A phenylalanine on a surface loop, with arginines nearby, marks this binding site on bacterial Endonuclease III, a DNA repair enzyme. The binder is a 64-residue miniprotein that meets the site with two helices.

Target sequence: MTPSDIPAVNRRLREAFHRVKAPIIDLVAIQTHDPFRVLLGTILSARTQDACTAAACGRLFTVVTTPSDLRRISMAELEKIIYPVGFYRDKARHLKALPDVLEQKFSGVLPDTVEALCELPGVGRKTANLVVALGFGKPAICVDVHVHRITNRLGLIQTKTPFETEMALRQLLPTRYWKTWNSYLVAFGQTRCAPRNPRCNGCPIASFCNACTTKEQRL

Starting binder sequence: NWDEKFAAFMATYDAEYDELEKKYGDSPEGPKAYSDFNAKKEAQYDELLEAYYEALQEEEEANQ

Computed backbone of the complex, before any changes:
């Protein structure tokens, strides 16, 4: 894949995306239009299957509307609400710390930049980019393991880490594709382009993919 | 069998977390101890999850 292929590849990824279940954080963004709920859902989604995240979000959003609502919920109750999301005890600690960090650093207002969001407990660059992109609707590109793997398999970039991939895509990928590139490739990675033994037969972007050419030689 | 492996991981996570709470509670040393513990458990989970996806892919290929 070369940069000139980006429009064609993006169009085919979008078509594939609409035929499958959207990633849970995309659904939270569409259904709530609320960056704070996108943040909460993104924190819960780490190392957690989408169905479990969806159920936990459903419970959490009945009792938490604002950061101050997290102050009133006990740690034990919060753990119970989000159970069994992965690492639920650590996630509960991070959620409980949110109101104080927001008050102390951001005057109680959720920030809308990647750098400022990274100062929140339990928030790294992946979470921050997703909140900016899907929560605030601003230019940001979330690079998780799916985005990193698939973008390298296509041959659009050659990088060793998700951070290097984010930096490369910020230079190479036109800004109009940033917000959706994560959503499309997460869904694609969940349904076809797996970490091991990807399903290349009938892949809609096979003709653009360097890895599919190598796989033909393998068979 | 995979349900049992993930349940065992959860039970171990809970037991070890309870021991951290007993040792550190709300002490000044607590936040680093919880962070180090979480990073270790996340790495273990990632290995377990990768093995699971590999097993799923092998099962799917066998059913073709």
């Amino acid at each position: 894949m070369t940069p000139s292929d980006i429009p064609a590849v993006n169009r085919r990824l979008r078509e594939a995306f609409h035929r499958v279940k959207a990633p849970i954080i995309d659904l939270v963004a569409i259904q709530t239009h609320d960056p704070f709920r996108v943040l909460l859902g993104t924190i819960l989604s780490a190392r957690t299957q989408d169905a479990c995240t969806a159920a936990a979000c459903g419970r959490l959003f009945t009792v938490v509307t604002t950061p101050s609502d997290l102050r009133r919920i006990s740690m034990a109750e919060l753990e119970k609400i989000i159970y069994p999301v992965g690492f639920y005890r650590d996630k509960a600690r991070h959620l409980k710390a949110l109101p104080d960090v927001l008050e102390q650093k951001f005057s109680g207002v959720l920030p809308d930049t990647v750098e400022a969001l990274c100062e929140l407990p339990g928030v790294g660059r992946k979470t921050a980019n997703l909140v900016v992109a899907l929560g605030f609707g601003k230019p940001a590109i979330c690079v998780d393991v799916h985005v990193h793997r698939i973008t390298n398999r296509l041959g659009l970039i050659q990088t060793k880490t998700p951070f290097e991939t984010e930096m490369a895509l910020r230079q190479l990928l036109p800004t109009r594709y940033w917000k959706t590139w994560n959503s499309y490739l997460v869904a694609f990675g969940q349904t076809r382009c797996a970490p091991r033994n990807p399903r290349c037969n009938g892949c809609p972007i096979a003709s653009f993919c360097n890895a599919c050419t190598t796989k033909e030689q393998r068979l | 069998n995979w349900d049992e492996k993930f349940a065992a991981f959860m039970a171990t996570y809970d037991a070890e977390y309870d021991e951290l709470e007993k040792k550190y509670g709300d002490s000044p040393e607590g936040p680093k101890a919880y962070s180090d513990f979480n990073a270790k458990k996340e790495a273990q989970y990632d290995e377990l999850l990768e093995a699971y996806y590999e097993a799923l892919q092998e099962e799917e290929e066998a059913n073709q």

All structures and outcomes here come from computation, and none has been measured in an experiment.

What does N38I+E50D do to the starting design? On binder helix 2, N38 hydrogen-bonds to target D90, while E50 only grazes target R196.

Result: The modelled interface improves, and this candidate becomes the best design so far. I38 lightly brushes target F87 and D90, and D50 rests against target P195. On helix 1, binder F6 gains contact with target Q49, and M10 with target Y83 and P84, although Y13 loses its backbone hydrogen bonds and E21 its salt bridge. The added packing may outweigh those losses, but neither substitution can be credited alone.

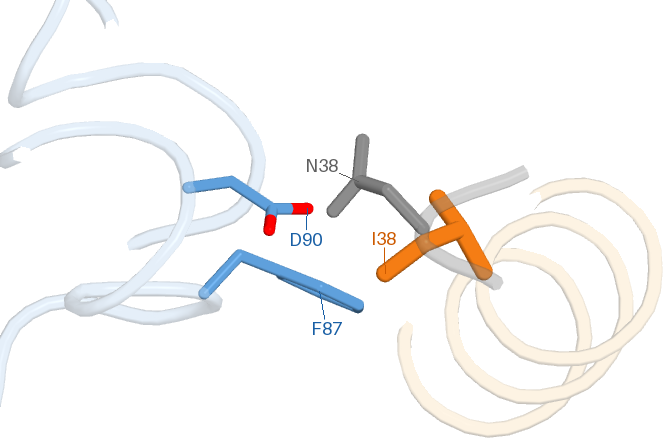
N38I beside target F87 and D90, with the old side chain gray, the new one orange and target residues blue. The close-ups each come from a single predicted structure, whose polar contacts are dashed; the text goes by what most predictions agree on, which may be fewer bonds.

How does D18N+D46Y fare on this new background? Both binder aspartates form salt bridges, D18 on helix 1 with target R89 and D46 on helix 2 with target R47.

Result: The candidate is far inferior by the score, and it cannot be placed reliably on the target. Removing negative charges opposite the arginines is a plausible cause, though the bulk of tyrosine could also matter.

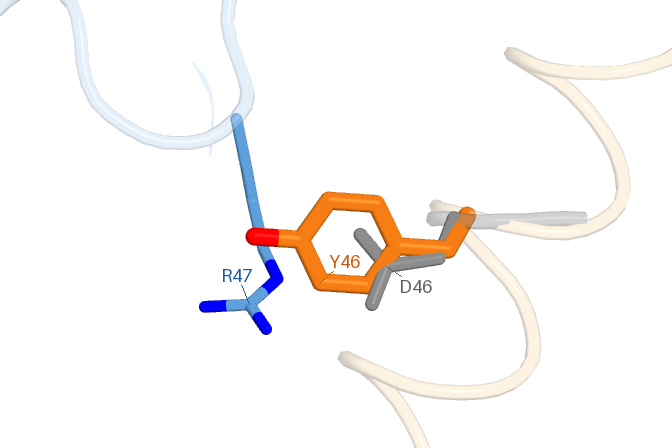
D46Y near target R47, with the candidate laid onto the earlier design's pose.

What follows from Q57N, which shortens an amide side chain? Late in binder helix 2, Q57 lies against target R192, P198 and R199 and hydrogen-bonds to the backbone of target N197.

Result: The modelled interaction gets weaker. Of those partners, N57 keeps only R199. Binder Y13 regains its backbone hydrogen bonds and I38 settles against target D90, but this apparently does not make up for the shorter reach into the loop.

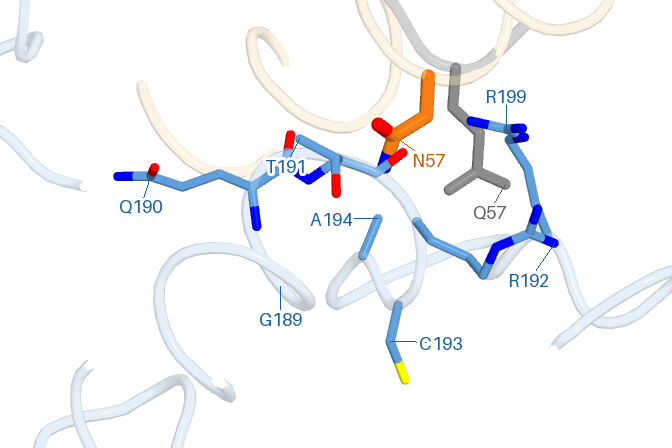
Q57N with the target stretch from G189 to A194, and R199.

What happens with E42M? E42, on binder helix 2, lies against target R47 and F87 and forms a salt bridge with that arginine.

Result: This candidate is inferior by the score. Methionine touches the same residues but cannot pair with a charge, so the missing salt bridge is the likely cost in this design.

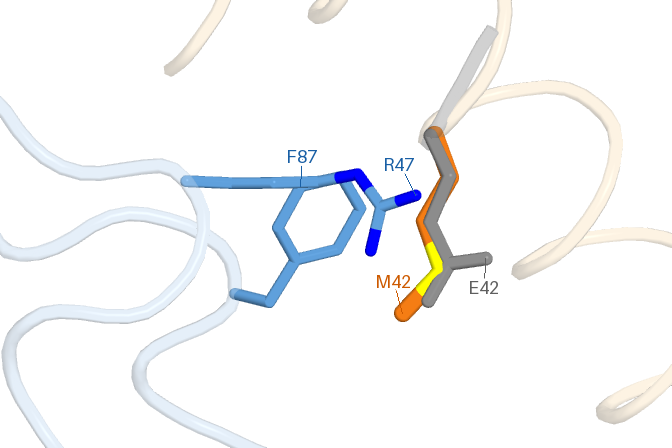
E42M next to target R47 and F87.

And if E42P replaces the same glutamate, the partner of target R47 and F87?

Result: The modelled interface deteriorates sharply, leaving no trustworthy pose. Proline removes the charge and also lacks the backbone NH that a helix needs, so it probably distorts helix 2.

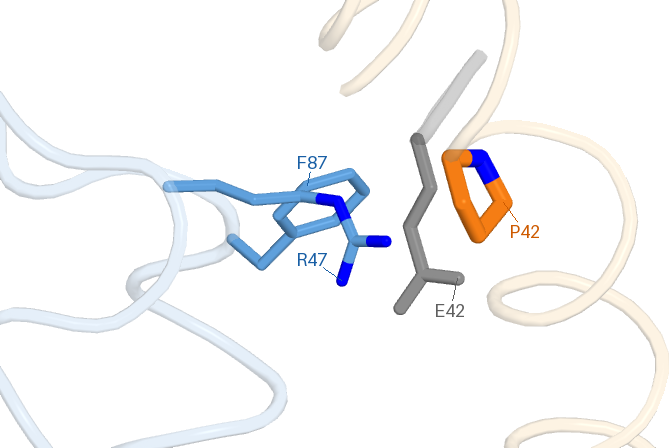
E42P with target R47 and F87.

What is the effect of D14M? On binder helix 1, D14 touches and hydrogen-bonds to target Y88 and forms a salt bridge with target R89.

Result: By the score the candidate is far inferior, and its placement is uncertain. Methionine can reproduce neither polar interaction, which suggests that hydrophobic contact is not enough here.

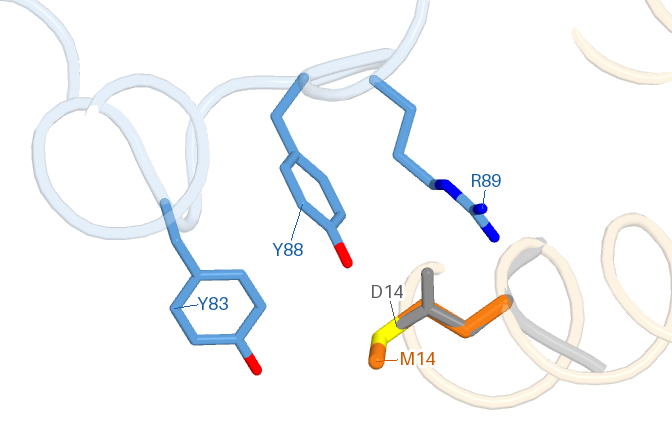
D14M among target Y83, Y88 and R89.

What comes of shortening two helix 2 side chains together, in E54D+Q57N? Binder E54 touches target R196 and hydrogen-bonds to N197, while binder Q57 contacts target R192, N197, P198 and R199.

Result: The score is essentially unchanged, and the pair is not kept. D54 touches target P195, forms a salt bridge with R196 and hydrogen-bonds to the backbone of R196 and N197. Binder N57 hydrogen-bonds to target R199 and the backbone of R192 and N197. Since Q57N alone is inferior, E54D seems to compensate, yet the richer polar network brings no net gain.

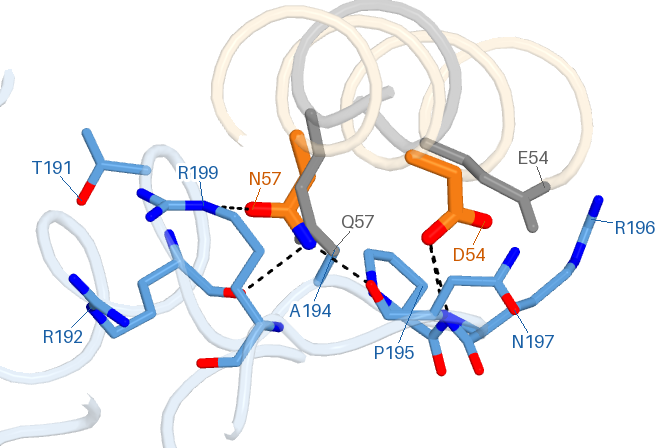
E54D+Q57N along target R192, P195, R196, N197 and R199.

How does the design respond to Y45F, which removes a hydroxyl? Y45, on binder helix 2, sits against target R47, T48 and F87 and hydrogen-bonds to the backbone of target R47 and Q49.

Result: The modelled interaction weakens. F45 still meets target R47 and F87, but the hydrogen bonds and the T48 contact disappear. The hydroxyl probably fastens the ring to this loop.

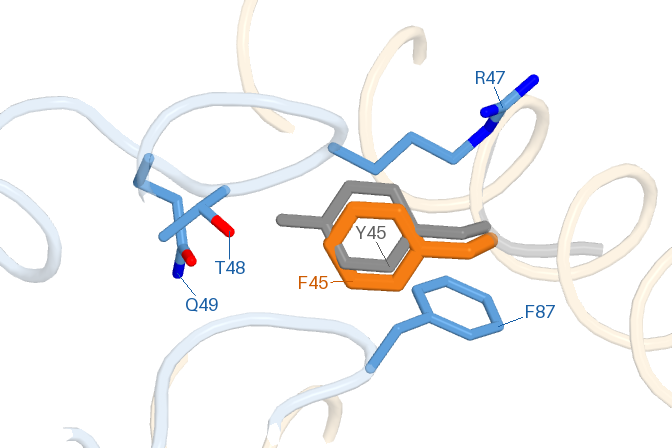
Y45F beside target R47, T48, Q49 and F87.

Where does E21A+D50E lead? E21, on binder helix 1, has no persistent target contact in the best design so far, and D50, which returns to its starting identity, touches target P195.

Result: The modelled interface deteriorates greatly. A21 also has no lasting partner, E50 still touches P195, and binder Y17 loses a hydrogen bond to target R93. These small changes do not explain so large an effect, and the substitutions' shares cannot be separated.

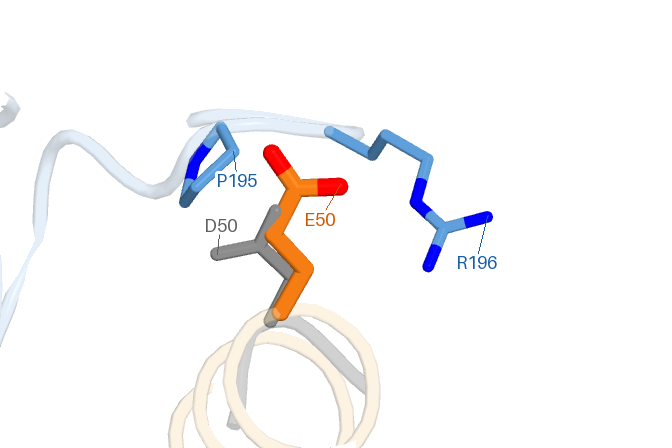
D50E near target P195 and R196.

What do the larger side chains of D14E+Q57Y bring? Binder D14 engages target Y88 and R89, and binder Q57 contacts target R192, P198, R199 and the N197 backbone.

Result: The modelled interaction gets much weaker. E14 holds on to target Y88 but loses the salt bridge to R89. Y57 lies against target R196 and N197 without the backbone hydrogen bond, and binder Y53 loses contact with target Q190. Either substitution could be responsible, though E14 illustrates that keeping a charge need not preserve a salt bridge.

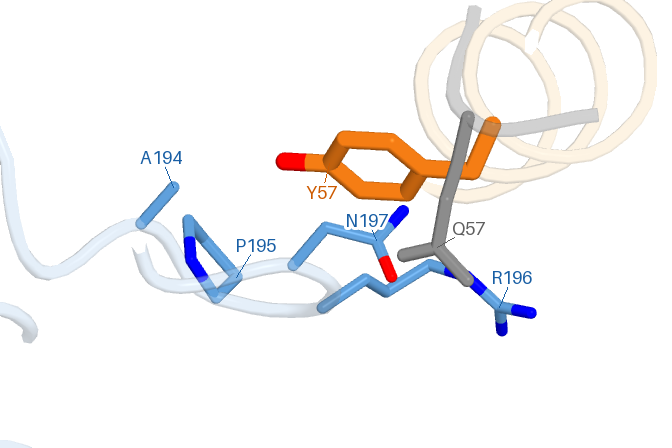
Q57Y by target A194 to N197, with the old binder laid onto the new pose.

What does an aromatic ring do in M10Y? M10, on binder helix 1, nestles against target Y83, P84 and Y88.

Result: The candidate is far inferior by the score. Y10 leaves those residues and touches target G86 instead. Flexible methionine likely fits this hydrophobic patch in a way that a rigid ring cannot.

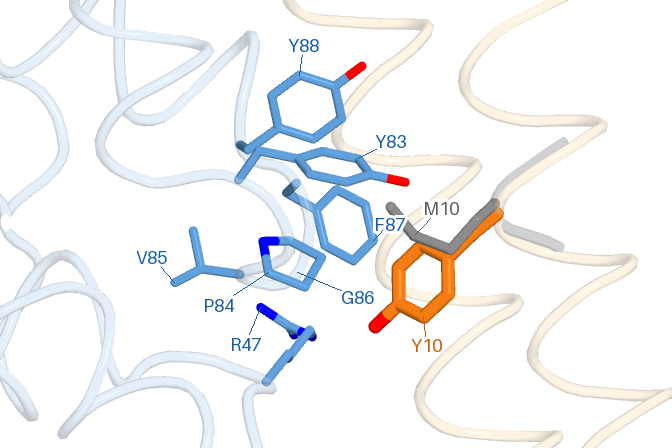
M10Y with target R47 and the stretch from Y83 to Y88.

How does the combination M10Y+Y45E behave? Binder M10 contacts target Y83, P84 and Y88, while binder Y45 contacts target R47, T48, Q49 and F87.

Result: The modelled interface deteriorates severely, and no dependable pose emerges. M10Y is already costly alone, so the share of Y45E is unknown, but an extra acid near target R47 offers no rescue.

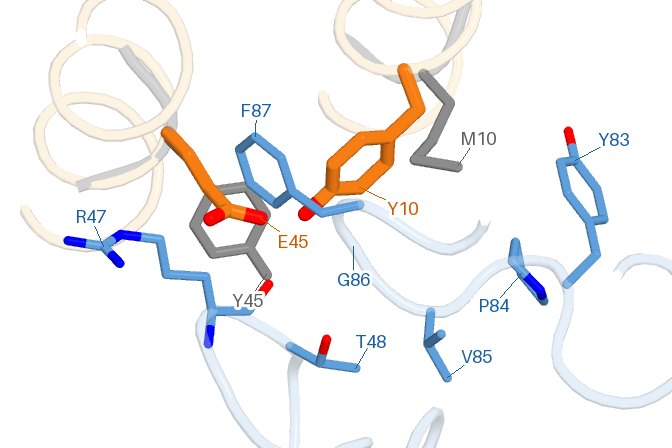
M10Y+Y45E laid onto the earlier design's pose, with target R47, T48 and Y83 to F87.

What happens when Q57E turns an amide into an acid? Binder Q57 lies against target R192, P198 and R199 and hydrogen-bonds to the N197 backbone.

Result: The modelled interaction becomes weaker. E57 touches only target N197. Binder Y13 and I38 gain contacts, but F6, D50 and Y53 lose theirs with target Q49, P195 and Q190, respectively. Glutamate cannot donate a hydrogen bond as glutamine does, which may matter more than attraction to the nearby arginines.

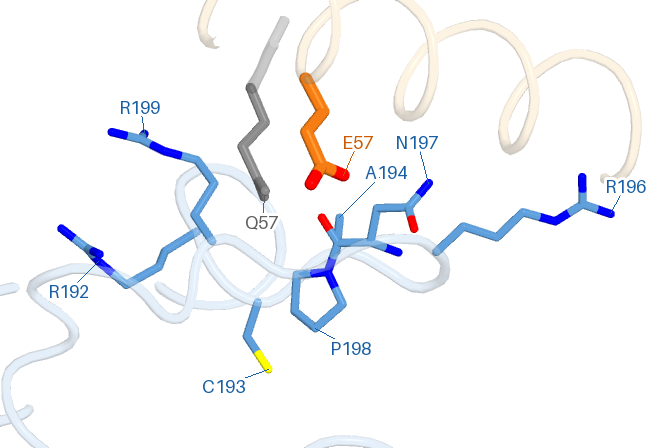
Q57E among target R192, N197, P198 and R199.

What does L49E change? L49, on binder helix 2, makes only glancing contact with target Q49.

Result: The candidate is superior by the score and becomes the best design so far. E49 has no stable target partner. Binder W2 takes over from F6 against target Q49, F6 meets target G86, and Y13 hydrogen-bonds to the backbone of target R89. The benefit seems indirect, perhaps from a shift in seating or from added negative charge facing an arginine-rich site.

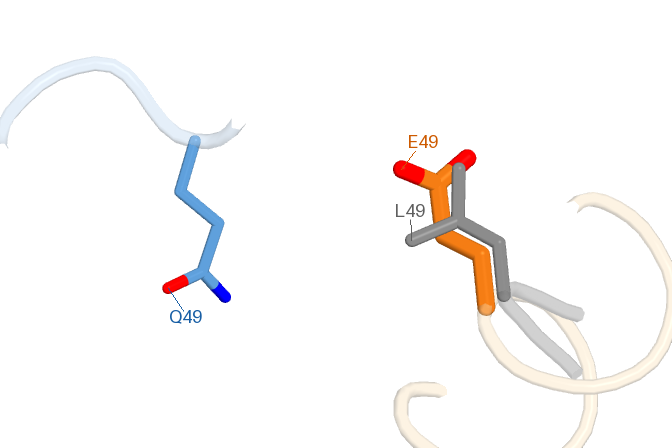
Binder substitution L49E beside target Q49.

How does E42M fare with L49E in place? Binder E42 still touches target F87 and forms its salt bridge with target R47.

Result: The modelled interaction stays about level, and the substitution is not adopted. M42 again keeps the packing without the salt bridge, and binder F6 loses target G86. The acid at binder position 49 may make this charge more dispensable, so a substitution's cost can depend on its background.

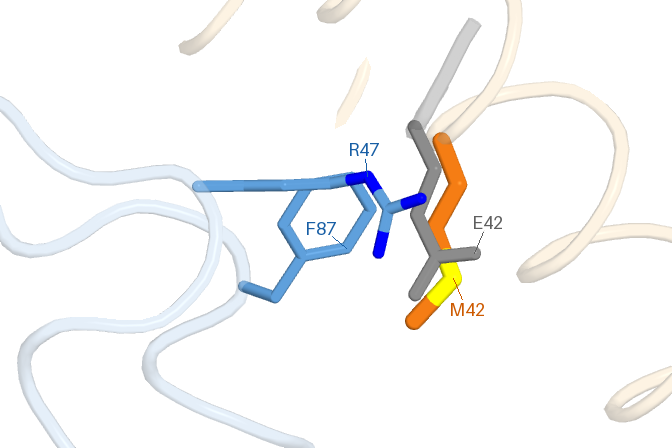
E42M alongside target R47 and F87.

What is the consequence of E60L? Near the end of binder helix 2, E60 rests against target R199.

Result: There is little difference by the score, so E60 stays. L60 just skims target T191, while binder Y53 gains a hydrogen bond to target Q190 and Q57 to the backbone of target R192. These may offset the lost contact, or the position may simply contribute little.

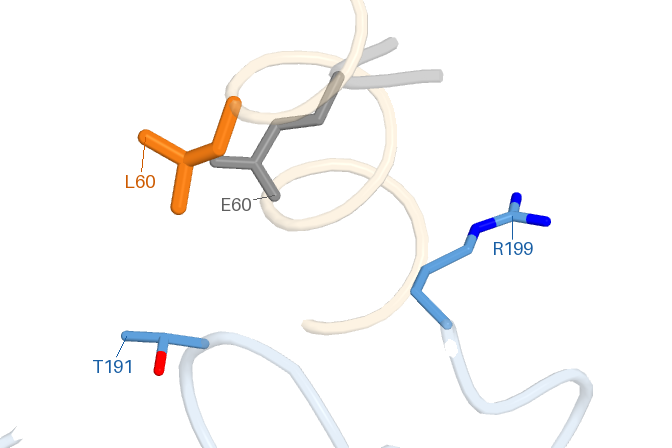
E60L with target T191 and R199.

What does M10Y+D18E do on helix 1? Binder M10 touches target Y83, P84 and Y88, and binder D18 forms a salt bridge with target R89.

Result: The modelled interface deteriorates. Y10 again moves to target G86, now also hydrogen-bonding to the backbone of target Q49, and E18 scarcely meets R89. Among other shifts, the contacts gained with L49E are lost. Leaving the hydrophobic patch and breaking the salt bridge may both contribute.

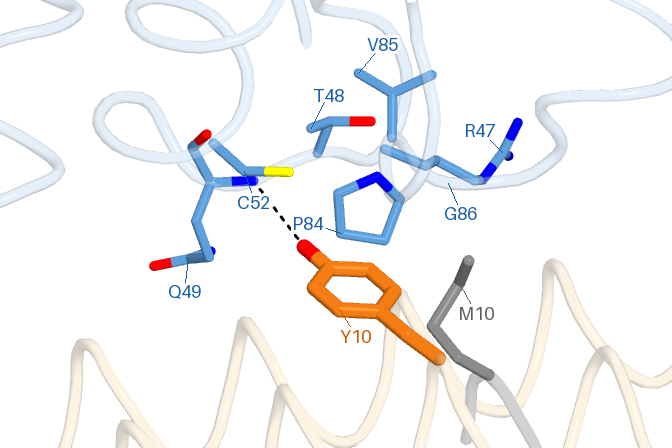
M10Y near target R47, Q49, P84 and G86.

The best design overall carries N38I+L49E+E50D. It is far superior to the start by the score, and its interface is predicted with confidence.

Final binder sequence: NWDEKFAAFMATYDAEYDELEKKYGDSPEGPKAYSDFIAKKEAQYDELEDAYYEALQEEEEANQ

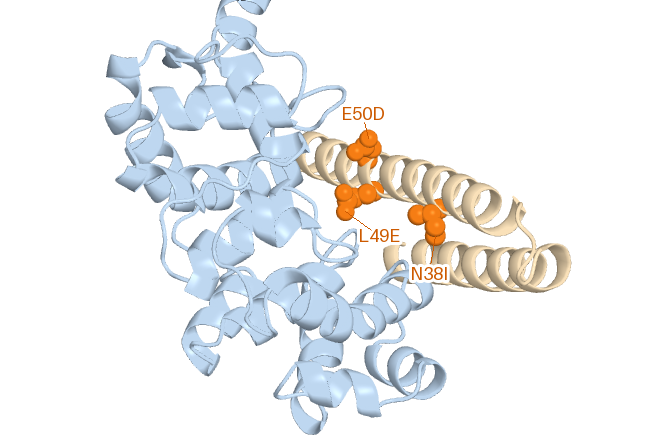
The whole final complex, with the target pale blue, the binder pale orange and side chains that differ from the start as orange spheres.

The predictions favor a binder that surrounds target F87, here with F9, Y13, K41, E42 and Y45, and offers acids to the neighboring arginines. On binder helix 1, they favor flexible methionine at 10 against target Y83, P84 and Y88, and aspartate at 14 for target Y88 and R89. Binder D18 and D46 pair with target R89 and R47 and appear worth keeping, although they are changed only in combinations.

On binder helix 2, the predictions favor tyrosine at 45, whose hydroxyl reaches the target backbone, and glutamine at 57 beside target R199. Glutamate is preferred to leucine at 49, and I38 and D50 are supported as a pair. Position 42 suits glutamate but tolerates methionine once E49 is present, and position 60 accepts leucine. The changes to avoid, by these predictions, are proline at 42, tyrosine at 10, methionine at 14, loss of the hydroxyl at 45, and shortening or charging residue 57 on its own.